Refining a nanobody against a Roadblock/LAMTOR2 domain protein

The surface this nanobody covers is a patch of strands, loops and nearby helices, including both ends of the target chain, where hydrophobic side chains sit among lysines, glutamates and glutamines. It belongs to a Roadblock/LAMTOR2 domain-containing protein from Methanomicrobiales. All structures and binding effects here are computed predictions, not lab measurements.

Target sequence: MLKQILNKFLILHDVQAAIVIQENGEIIQSMKSGIMIKEELQEVIATIMLDSKKTAAQFGNASLSMVFVEFSDHFLILGPVMEEFYLVVIAKNTANIGQITYEMKKNQDAIVSLL

Starting nanobody: EVQLQESGGGLVQAGGSLRLSCAASGRTSSLLDMGWFRQAPGKEREFVAEILLRIGSTYYADSVKGRFTISRDNAKNTVYLQMNSLKPEDTAVYYCAADDKWESDDYYWGQGTQVTVSS

In silico complex, binder last:
């Protein structure tokens, strides 16, 4: 069930992975195509999300909506789906970010219902 | 590498119960989910049940909801399928399947265990 929803991201152009991860760094489910997720990535994602939440708190009542990290050839797009759970999308830098973020928001409730 | 070994299949009368086991061995710490599929002669392999190993959430095919229960034993790297109120249409080879966070191509599969439900 959850893999079926995550697969909706893998059919998007140049998306390489869709991952549901807990705040503590534990991967709950993933779909991947042509990429290897290294062990260290889990800890890095948890750190990015924690620090991003701290940053958002400095702007009053703002809550974190989306974190976007661009590398020379890849994007990492992270968004909360519910308390303690995040959706992470990894894509080539040629991917359609607008399409990806739209699908992340569109499928948020469905992902929550399966957690 | 992960290896899966099913056990617990057999012959049972309609209305009876059977408990399948799937023991995982090898690099099991990377597993994210385990579950069961089945294949009857002349039919495609179909989903039966799945459990997310980290949080324990379970999912079932409509045809087995209320009759089958998937569970896990964290200490033994084993999942179970408790099959109650068995019907002749449940007759199939039952396959254990698992997925991990490192491999993206396909499930790991067991060799399968035969379940036969007689009238």
């Amino acid at each position: 069930m959850l893999k079926q929803i995550l697969n909706k991201f893998l059919i998007l152009h140049d998306v390489q992975a869709a991952i549901v991860i807990q705040e503590n760094g534990e991967i709950i489910q993933s779909m991947k195509s042509g990429i290897m997720i290294k062990e260290e990535l889990q800890e890095v994602i948890a750190t990015i999300m924690l620090d991003s939440k701290k940053t958002a708190a400095q702007f009053g009542n703002a809550s974190l909506s989306m974190v976007f990290v661009e590398f020379s050839d890849h994007f990492l797009i992270l968004g909360p789906v519910m308390e303690e759970f995040y959706l992470v999308v990894i894509a080539k830098n040629t991917a359609n970010i607008g399409q990806i973020t739209y699908e992340m928001k569109k499928n948020q409730d469905a992902i929550v219902s399966l957690l | 590498e992960v290896q899966l070994q099913e056990s617990g299949g057999g012959l049972v009368q309609a209305g009876g119960s059977l408990r399948l086991s799937c023991a995982a061995s090898g690099r099991t710490s990377s597993l994210l989910d385990m579950g069961w599929f089945r294949q009857a002669p002349g039919k495609e392999r179909e989903f039966v049940a799945e459990i997310l190993l980290r949080i324990g959430s379970t999912y079932y095919a409509d045809s087995v909801k209320g009759r089958f229960t998937i569970s896990r034993d964290n200490a033994k790297n084993t999942v179970y399928l408790q099959m109650n109120s068995l019907k002749p249409e449940d007759t199939a080879v039952y396959y254990c399947a698992a997925d991990d966070k490192w491999e993206s191509d396909d499930y790991y599969w067991g060799q399968g265990t035969q379940v036969t439900v007689s009238s």

Numbering runs sequentially along each chain, with no antibody scheme. At the start, all three binding loops (CDRs) touch the target. CDR1 meets target Ile27 and Gln29, CDR2 reaches from target Glu26 to the chain ends, and CDR3 contacts target Lys3, Lys32 and the stretch from Ile37 to Glu39. Each mutant is built on the best design so far and compared with it.

1. S57M and Y59R, both in CDR2, make predicted affinity fall. Binder Ser57 and Tyr59 hydrogen-bond to the backbone of target Leu115 and Leu114, respectively, and the tyrosine also lies against target Met1 and Leu114. The mutant cannot be placed reliably, so a disturbed fit at the chain ends is only an inference. The starting design stays.

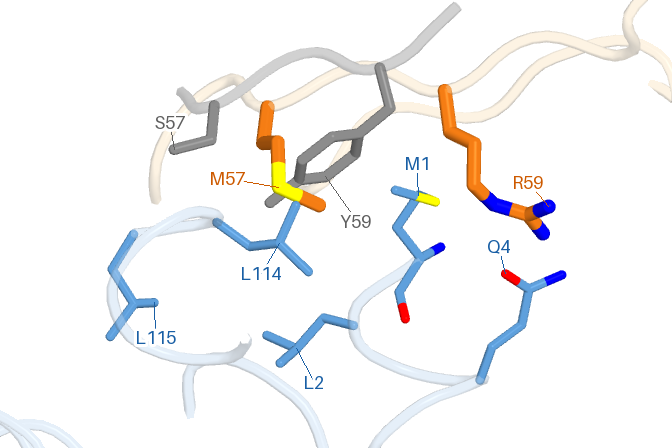
Y59R and S57M near target Met1, Leu2, Gln4, Leu114 and Leu115, with old side chains gray, new ones orange and target residues blue. Here and below, any dashes link polar atoms that lie close in one sampled model; the text goes by what most predictions agree on, which may be fewer bonds.

2. With S57R in CDR2 and D100S in CDR3, computed binding goes up. Binder Arg57 keeps serine's bond to the target Leu115 backbone, adds one to the Ser113 backbone, and rests against Leu114 and Leu115. Binder Ser100 only grazes target Lys32, losing a backbone hydrogen bond. Arginine's reach and hydrogen-bond donors plausibly supply the gain, though neither swap is tested alone. Both carry forward.

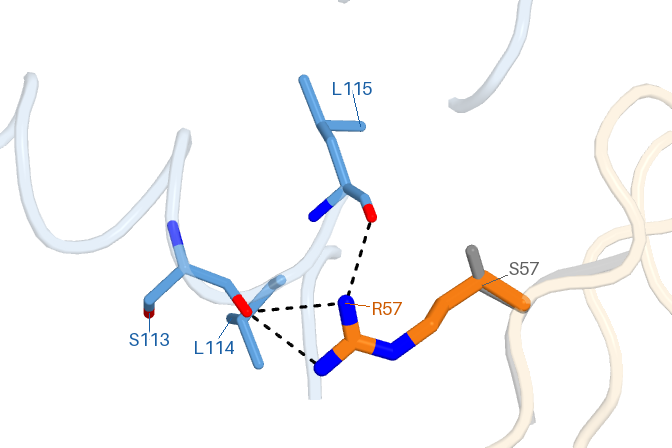
S57R beside target Ser113, Leu114 and Leu115.

3. R54Q in CDR2 and W102F in CDR3 leave predicted affinity about level. Binder Gln54 still touches target Ile28 but lacks arginine's salt bridge to Glu26. Binder Phe102 touches only target Glu39, where tryptophan also covers Ile37 and Lys38. The contacts do not explain why these losses cost so little. Neither swap is kept.

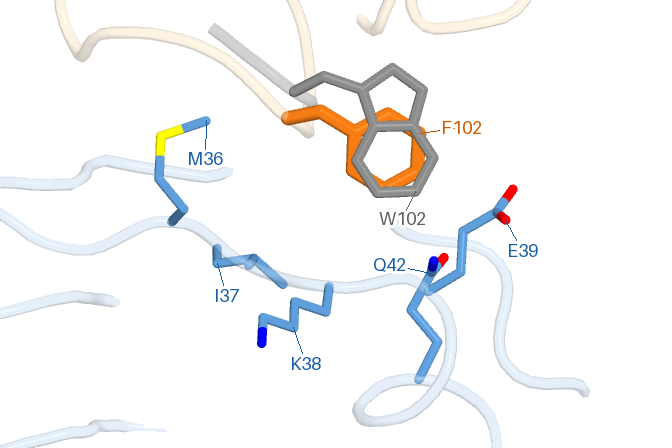
W102F with target Met36, Ile37, Lys38, Glu39 and Gln42.

4. Pairing L32A in CDR1 with W102F makes predicted affinity rise sharply. Binder Ala32 stays on target Gln29 but releases Ile27. Binder Phe102 now nestles against target Ile27, Ile37, Glu39 and Gln42, bonding backbone to backbone with Ile37. Since phenylalanine misses Ile27 in the previous mutant, trimming the leucine may make room for the ring. Elsewhere, binder Asp33 and Lys101 gain salt bridges to target Lys3 and Glu26, respectively, while binder Arg54 trades its bridge for a hydrogen bond to target Gln22. This becomes the best design so far.

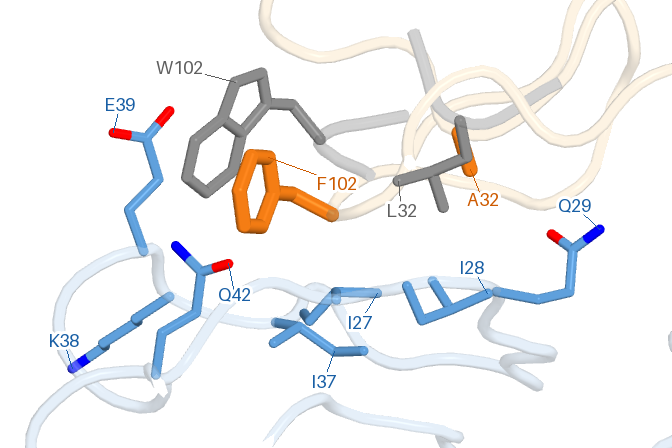
W102F and L32A among target Ile27, Gln29, Ile37, Glu39 and Gln42.

5. The CDR3 swaps D99E and F102V send computed binding far down. Binder Asp99 forms a salt bridge with target Lys3, and Phe102 lies against target Ile27 and Ile37. Glutamate keeps the charge but moves it outward, and valine offers much less surface than a ring. Either could hurt, but no dependable structure emerges to tell.

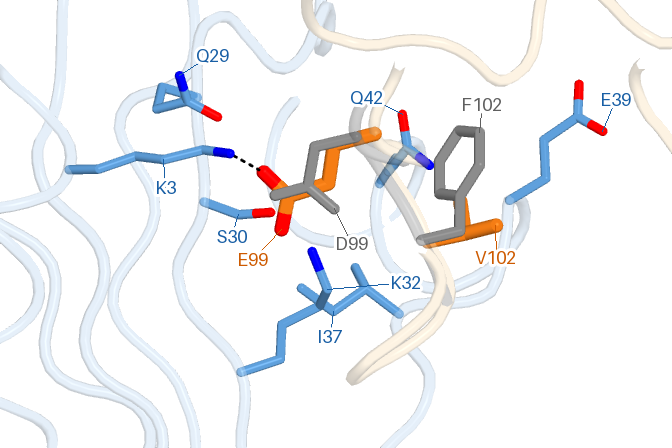
F102V and D99E near target Lys3, Gln29, Ile37, Glu39 and Gln42.

6. The mutant with D33E in CDR1 and R54Q in CDR2 outperforms the best design so far in silico. Binder Glu33 hydrogen-bonds to target Gln29 instead of pairing with Lys3. Binder Gln54 retains arginine's contacts with target Gln22, Glu26 and Ile28, suggesting that a charge is unnecessary there. Binder Asp99 also gains a hydrogen bond to target Gln29, and the binder's Asp105 backbone gains one to target Lys3 as binder Tyr107 loses its own. The benefit may lie in this rearranged network. Both swaps carry forward.

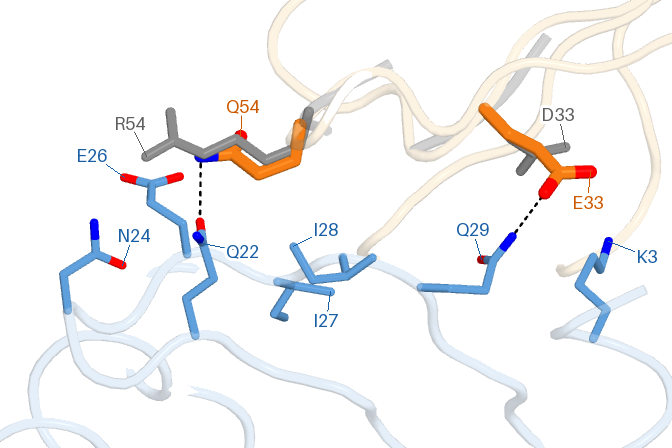
R54Q and D33E with target Lys3, Gln22, Glu26, Ile28 and Gln29.

7. After R57Y in CDR2 and D99R in CDR3, predicted affinity falls steeply. The mutant has no trustworthy placement, but chemistry suggests reasons. Tyrosine is unlikely to reproduce arginine's bonds to the backbone of target Ser113 and Leu115, and binder Arg99 puts a positive charge where aspartate pairs with target Lys3.

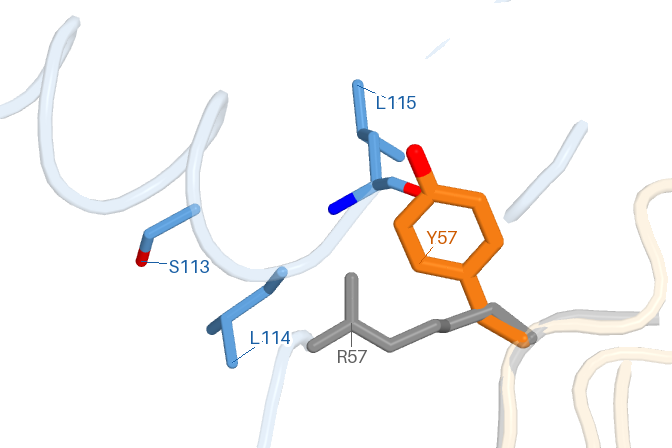
R57Y laid onto the earlier design's pose, beside target Ser113, Leu114 and Leu115.

8. R57Y combined with D105S in CDR3 underperforms heavily in silico. Binder Tyr57 still touches target Leu114 but loses the bonds to Ser113 and Leu115. Binder Asp105 lies against target Met31 and holds Lys32 by both salt bridge and hydrogen bond, whereas serine merely brushes them. Binder Asp99 also loses its bond to target Gln29. Weakened polar contacts in both loops probably add up.

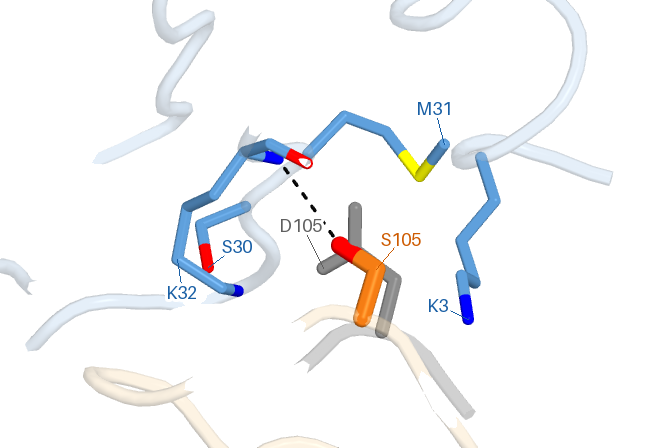
D105S next to target Lys3, Ser30, Met31 and Lys32.

9. Computed binding is essentially unchanged by R27Y in CDR1 and E50L in CDR2. Binder Tyr27 replaces a salt bridge to target Glu39 with a hydrogen bond, and binder Leu50 settles against target Met1, which glutamate hardly reaches. A small loss and gain may cancel, or both may be neutral. The swaps are left behind.

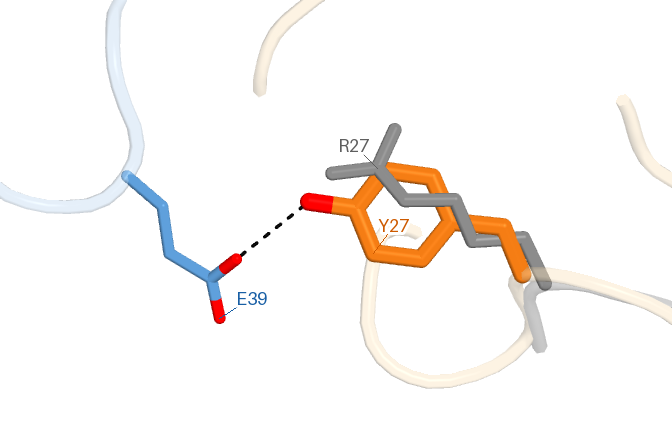
R27Y beside target Glu39.

10. I55V in CDR2 and F102S in CDR3 bring a large fall in predicted affinity. Binder Ile55 sits on a hydrophobic cluster of target Ile28, Phe85 and Leu115, while binder Phe102 covers target Ile27 and Ile37. The new contacts cannot be modelled with confidence, but both swaps remove nonpolar surface, likely leaving these patches poorly covered.

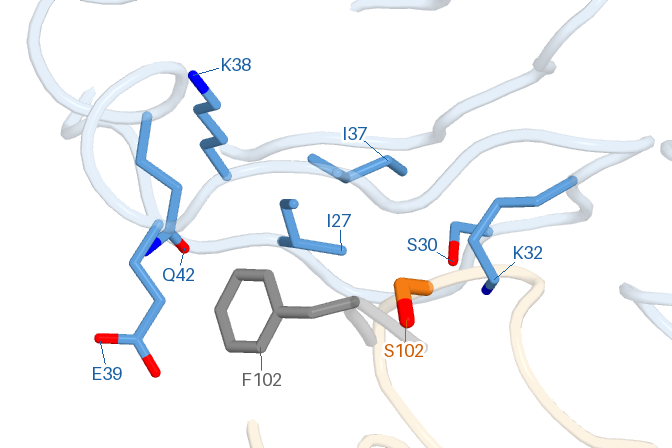
F102S laid onto the earlier design's pose, near target Ile27, Ile37, Glu39 and Gln42.

11. With F102L and D105F, both in CDR3, computed binding goes down sharply. Leucine is hydrophobic but lacks the flat ring that meets target Ile27 and Ile37, and phenylalanine cannot replace aspartate's salt bridge to target Lys32. The mutant's binding geometry is uncertain, and the pairing leaves open whether leucine alone would be tolerated.

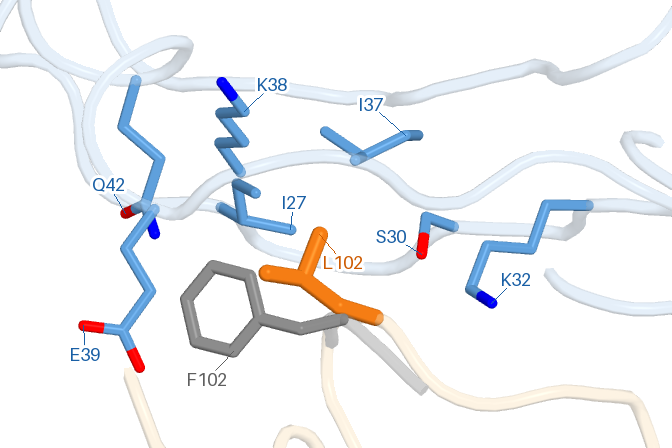
F102L among target Ile27, Lys32, Ile37, Glu39 and Gln42.

12. Q54Y in CDR2 plus D105N in CDR3 underperforms by a wide margin in silico. Binder Tyr54 keeps contact with target Glu26 but loses Gln22 and Ile28. Binder Asn105 still touches target Met31 and hydrogen-bonds to Lys32, yet the neutral amide makes no salt bridge. The bond from binder Asp99 to target Gln29 disappears too. Both the missing charge and the bulky ring may contribute.

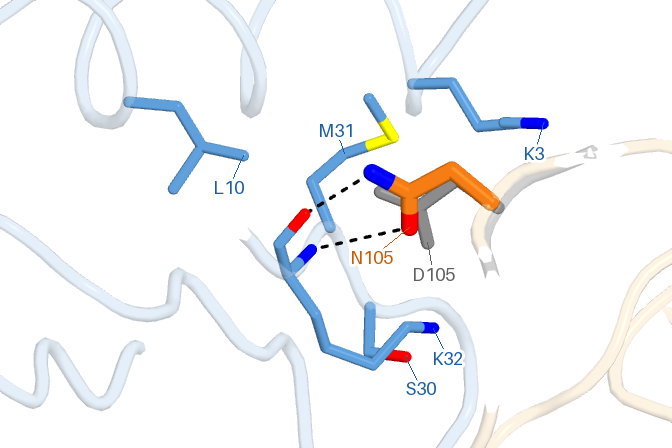
D105N with target Lys3, Leu10, Ser30, Met31 and Lys32.

13. Predicted affinity falls a long way with the CDR3 swaps K101H and F102E. Binder Lys101 pairs with target Glu26 and lies along Ile27, a role that the shorter, mostly neutral histidine would struggle to fill. Binder Glu102 would bring a negative charge near the target's isoleucines and Glu39. Without a reliable model of the complex, these remain inferences.

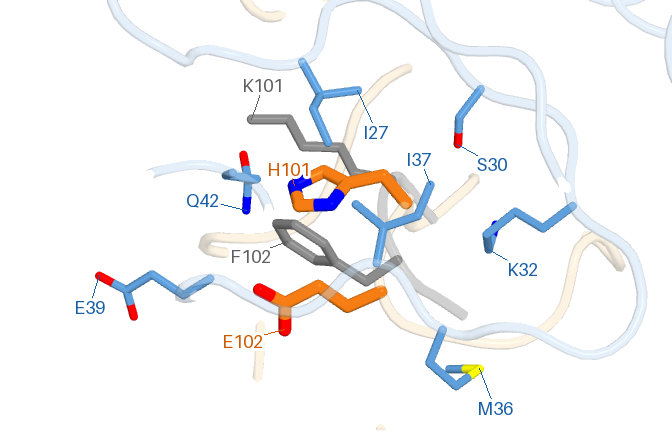
F102E and K101H near target Ile27, Ser30, Ile37, Glu39 and Gln42.

14. F102E with the neighboring E103D drives computed binding far down. Again no convincing arrangement emerges. Binder Glu103 bonds to target Lys32 through its backbone, which aspartate could in principle preserve. That makes the lost ring the likelier cause, although F102E is never tested alone.

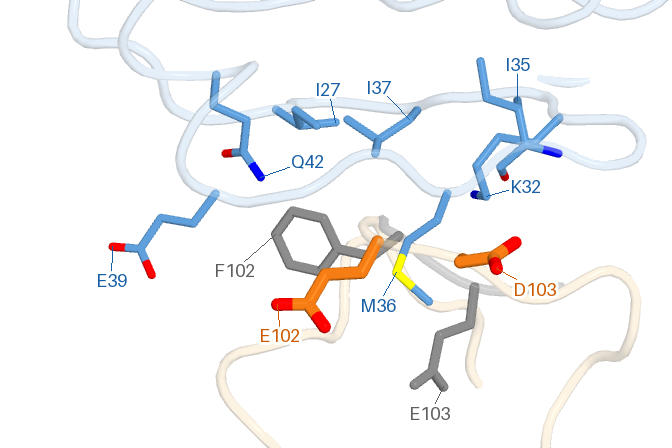
F102E and E103D beside target Ile27, Lys32, Ile37, Glu39 and Gln42.

15. The mutant carrying R27Y in CDR1 and D105Q in CDR3 underperforms in silico. Binder Tyr27 again hydrogen-bonds to target Glu39, but binder Gln105 keeps none of aspartate's steady contacts with target Lys3, Met31 and Lys32. Binder Ser104 picks up a bond to the target Lys32 backbone, while binder Gln54 and Asp99 lose contacts with target Glu26 and Gln29, respectively. Because R27Y also appears in a neutral mutant, suspicion leans toward D105Q.

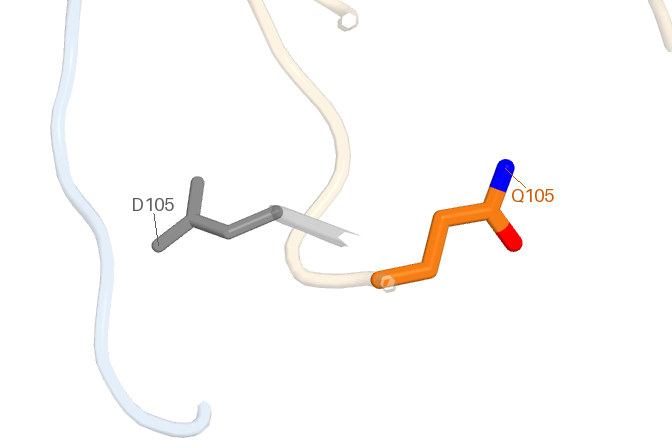
D105Q with the old binder laid onto the new pose and no target residue close enough to draw.

16. L52I in CDR2 and Y107L in CDR3 make predicted affinity fall sharply. Binder Leu52 only skims target Leu2, Ile28, Gln29 and Leu114, and binder Tyr107 just reaches target Lys3. The mutant cannot be positioned with confidence, and such light contacts do not explain so large a loss.

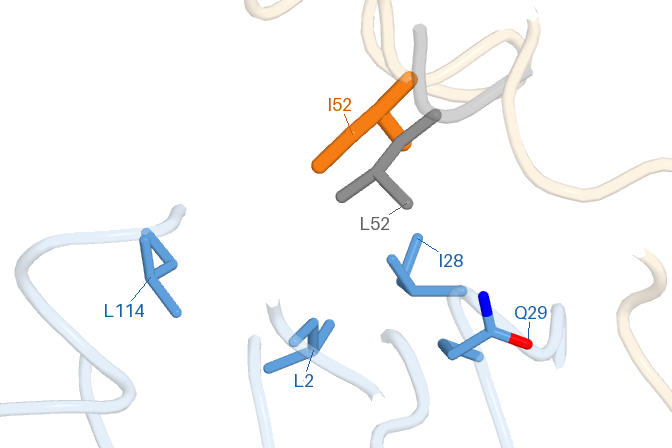
L52I among target Leu2, Ile28, Gln29 and Leu114.

17. With A32N in CDR1 and Y59E in CDR2, computed binding goes down steeply. Binder Asn32 adds a hydrogen bond to target Gln29, and binder Glu33 gains a salt bridge to target Lys3. However, binder Glu59 abandons tyrosine's hold on target Met1 and Leu114, and binder Asp99 loses its packing against target Lys3 and its bond to Gln29. The new polar contacts apparently cannot compensate.

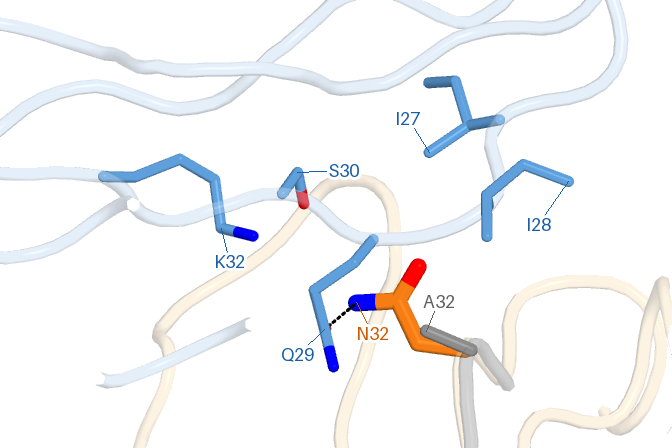
A32N near target Ile27, Ile28, Gln29, Ser30 and Lys32.

The best design overall is mutant 6, carrying L32A, D33E, R54Q, S57R, D100S and W102F. It far outperforms the starting nanobody in silico, and its predicted interface is moderately confident.

Final sequence: EVQLQESGGGLVQAGGSLRLSCAASGRTSSLAEMGWFRQAPGKEREFVAEILLQIGRTYYADSVKGRFTISRDNAKNTVYLQMNSLKPEDTAVYYCAADSKFESDDYYWGQGTQVTVSS

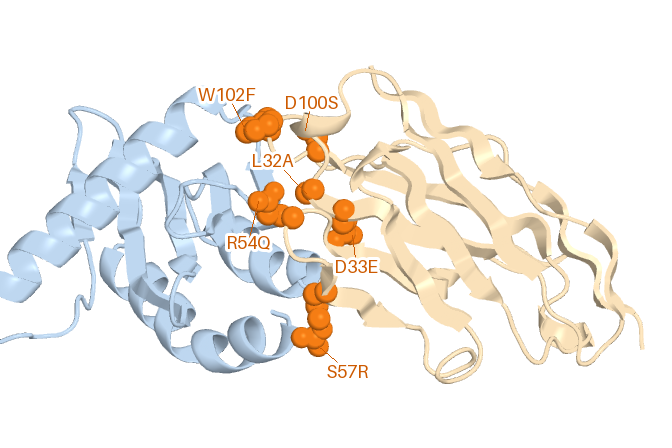
The whole final complex, with the target pale blue, the binder pale orange and side chains that differ from the start as orange spheres.

So what does this target want from a binder? Every mutant pairs two swaps, so preferences at single positions are inferred. On the hydrophobic patches, the predictions favor binder Phe102 against target Ile27 and Ile37, together with a small alanine at binder position 32. They also favor keeping binder Ile55 on target Ile28, Phe85 and Leu115, and binder Tyr59 on target Met1 and Leu114.

Around those patches, the predictions favor polar groups of suitable charge and reach. Binder Arg57 donates hydrogen bonds to the target's C-terminal backbone, binder Asp99 and Asp105 pair with target Lys3 and Lys32, and binder Lys101 meets target Glu26. Binder Glu33 and Gln54 supply hydrogen bonds to target Gln29 and Gln22. Binder positions 27 and 50 appear more forgiving.

The predictions argue against small or charged replacements for binder Phe102, a charge at position 59, tyrosine at 57, and removing the negative charge at 99 or 105. Even lightly contacting residues, such as binder Leu52 and Tyr107, should not be assumed free to change.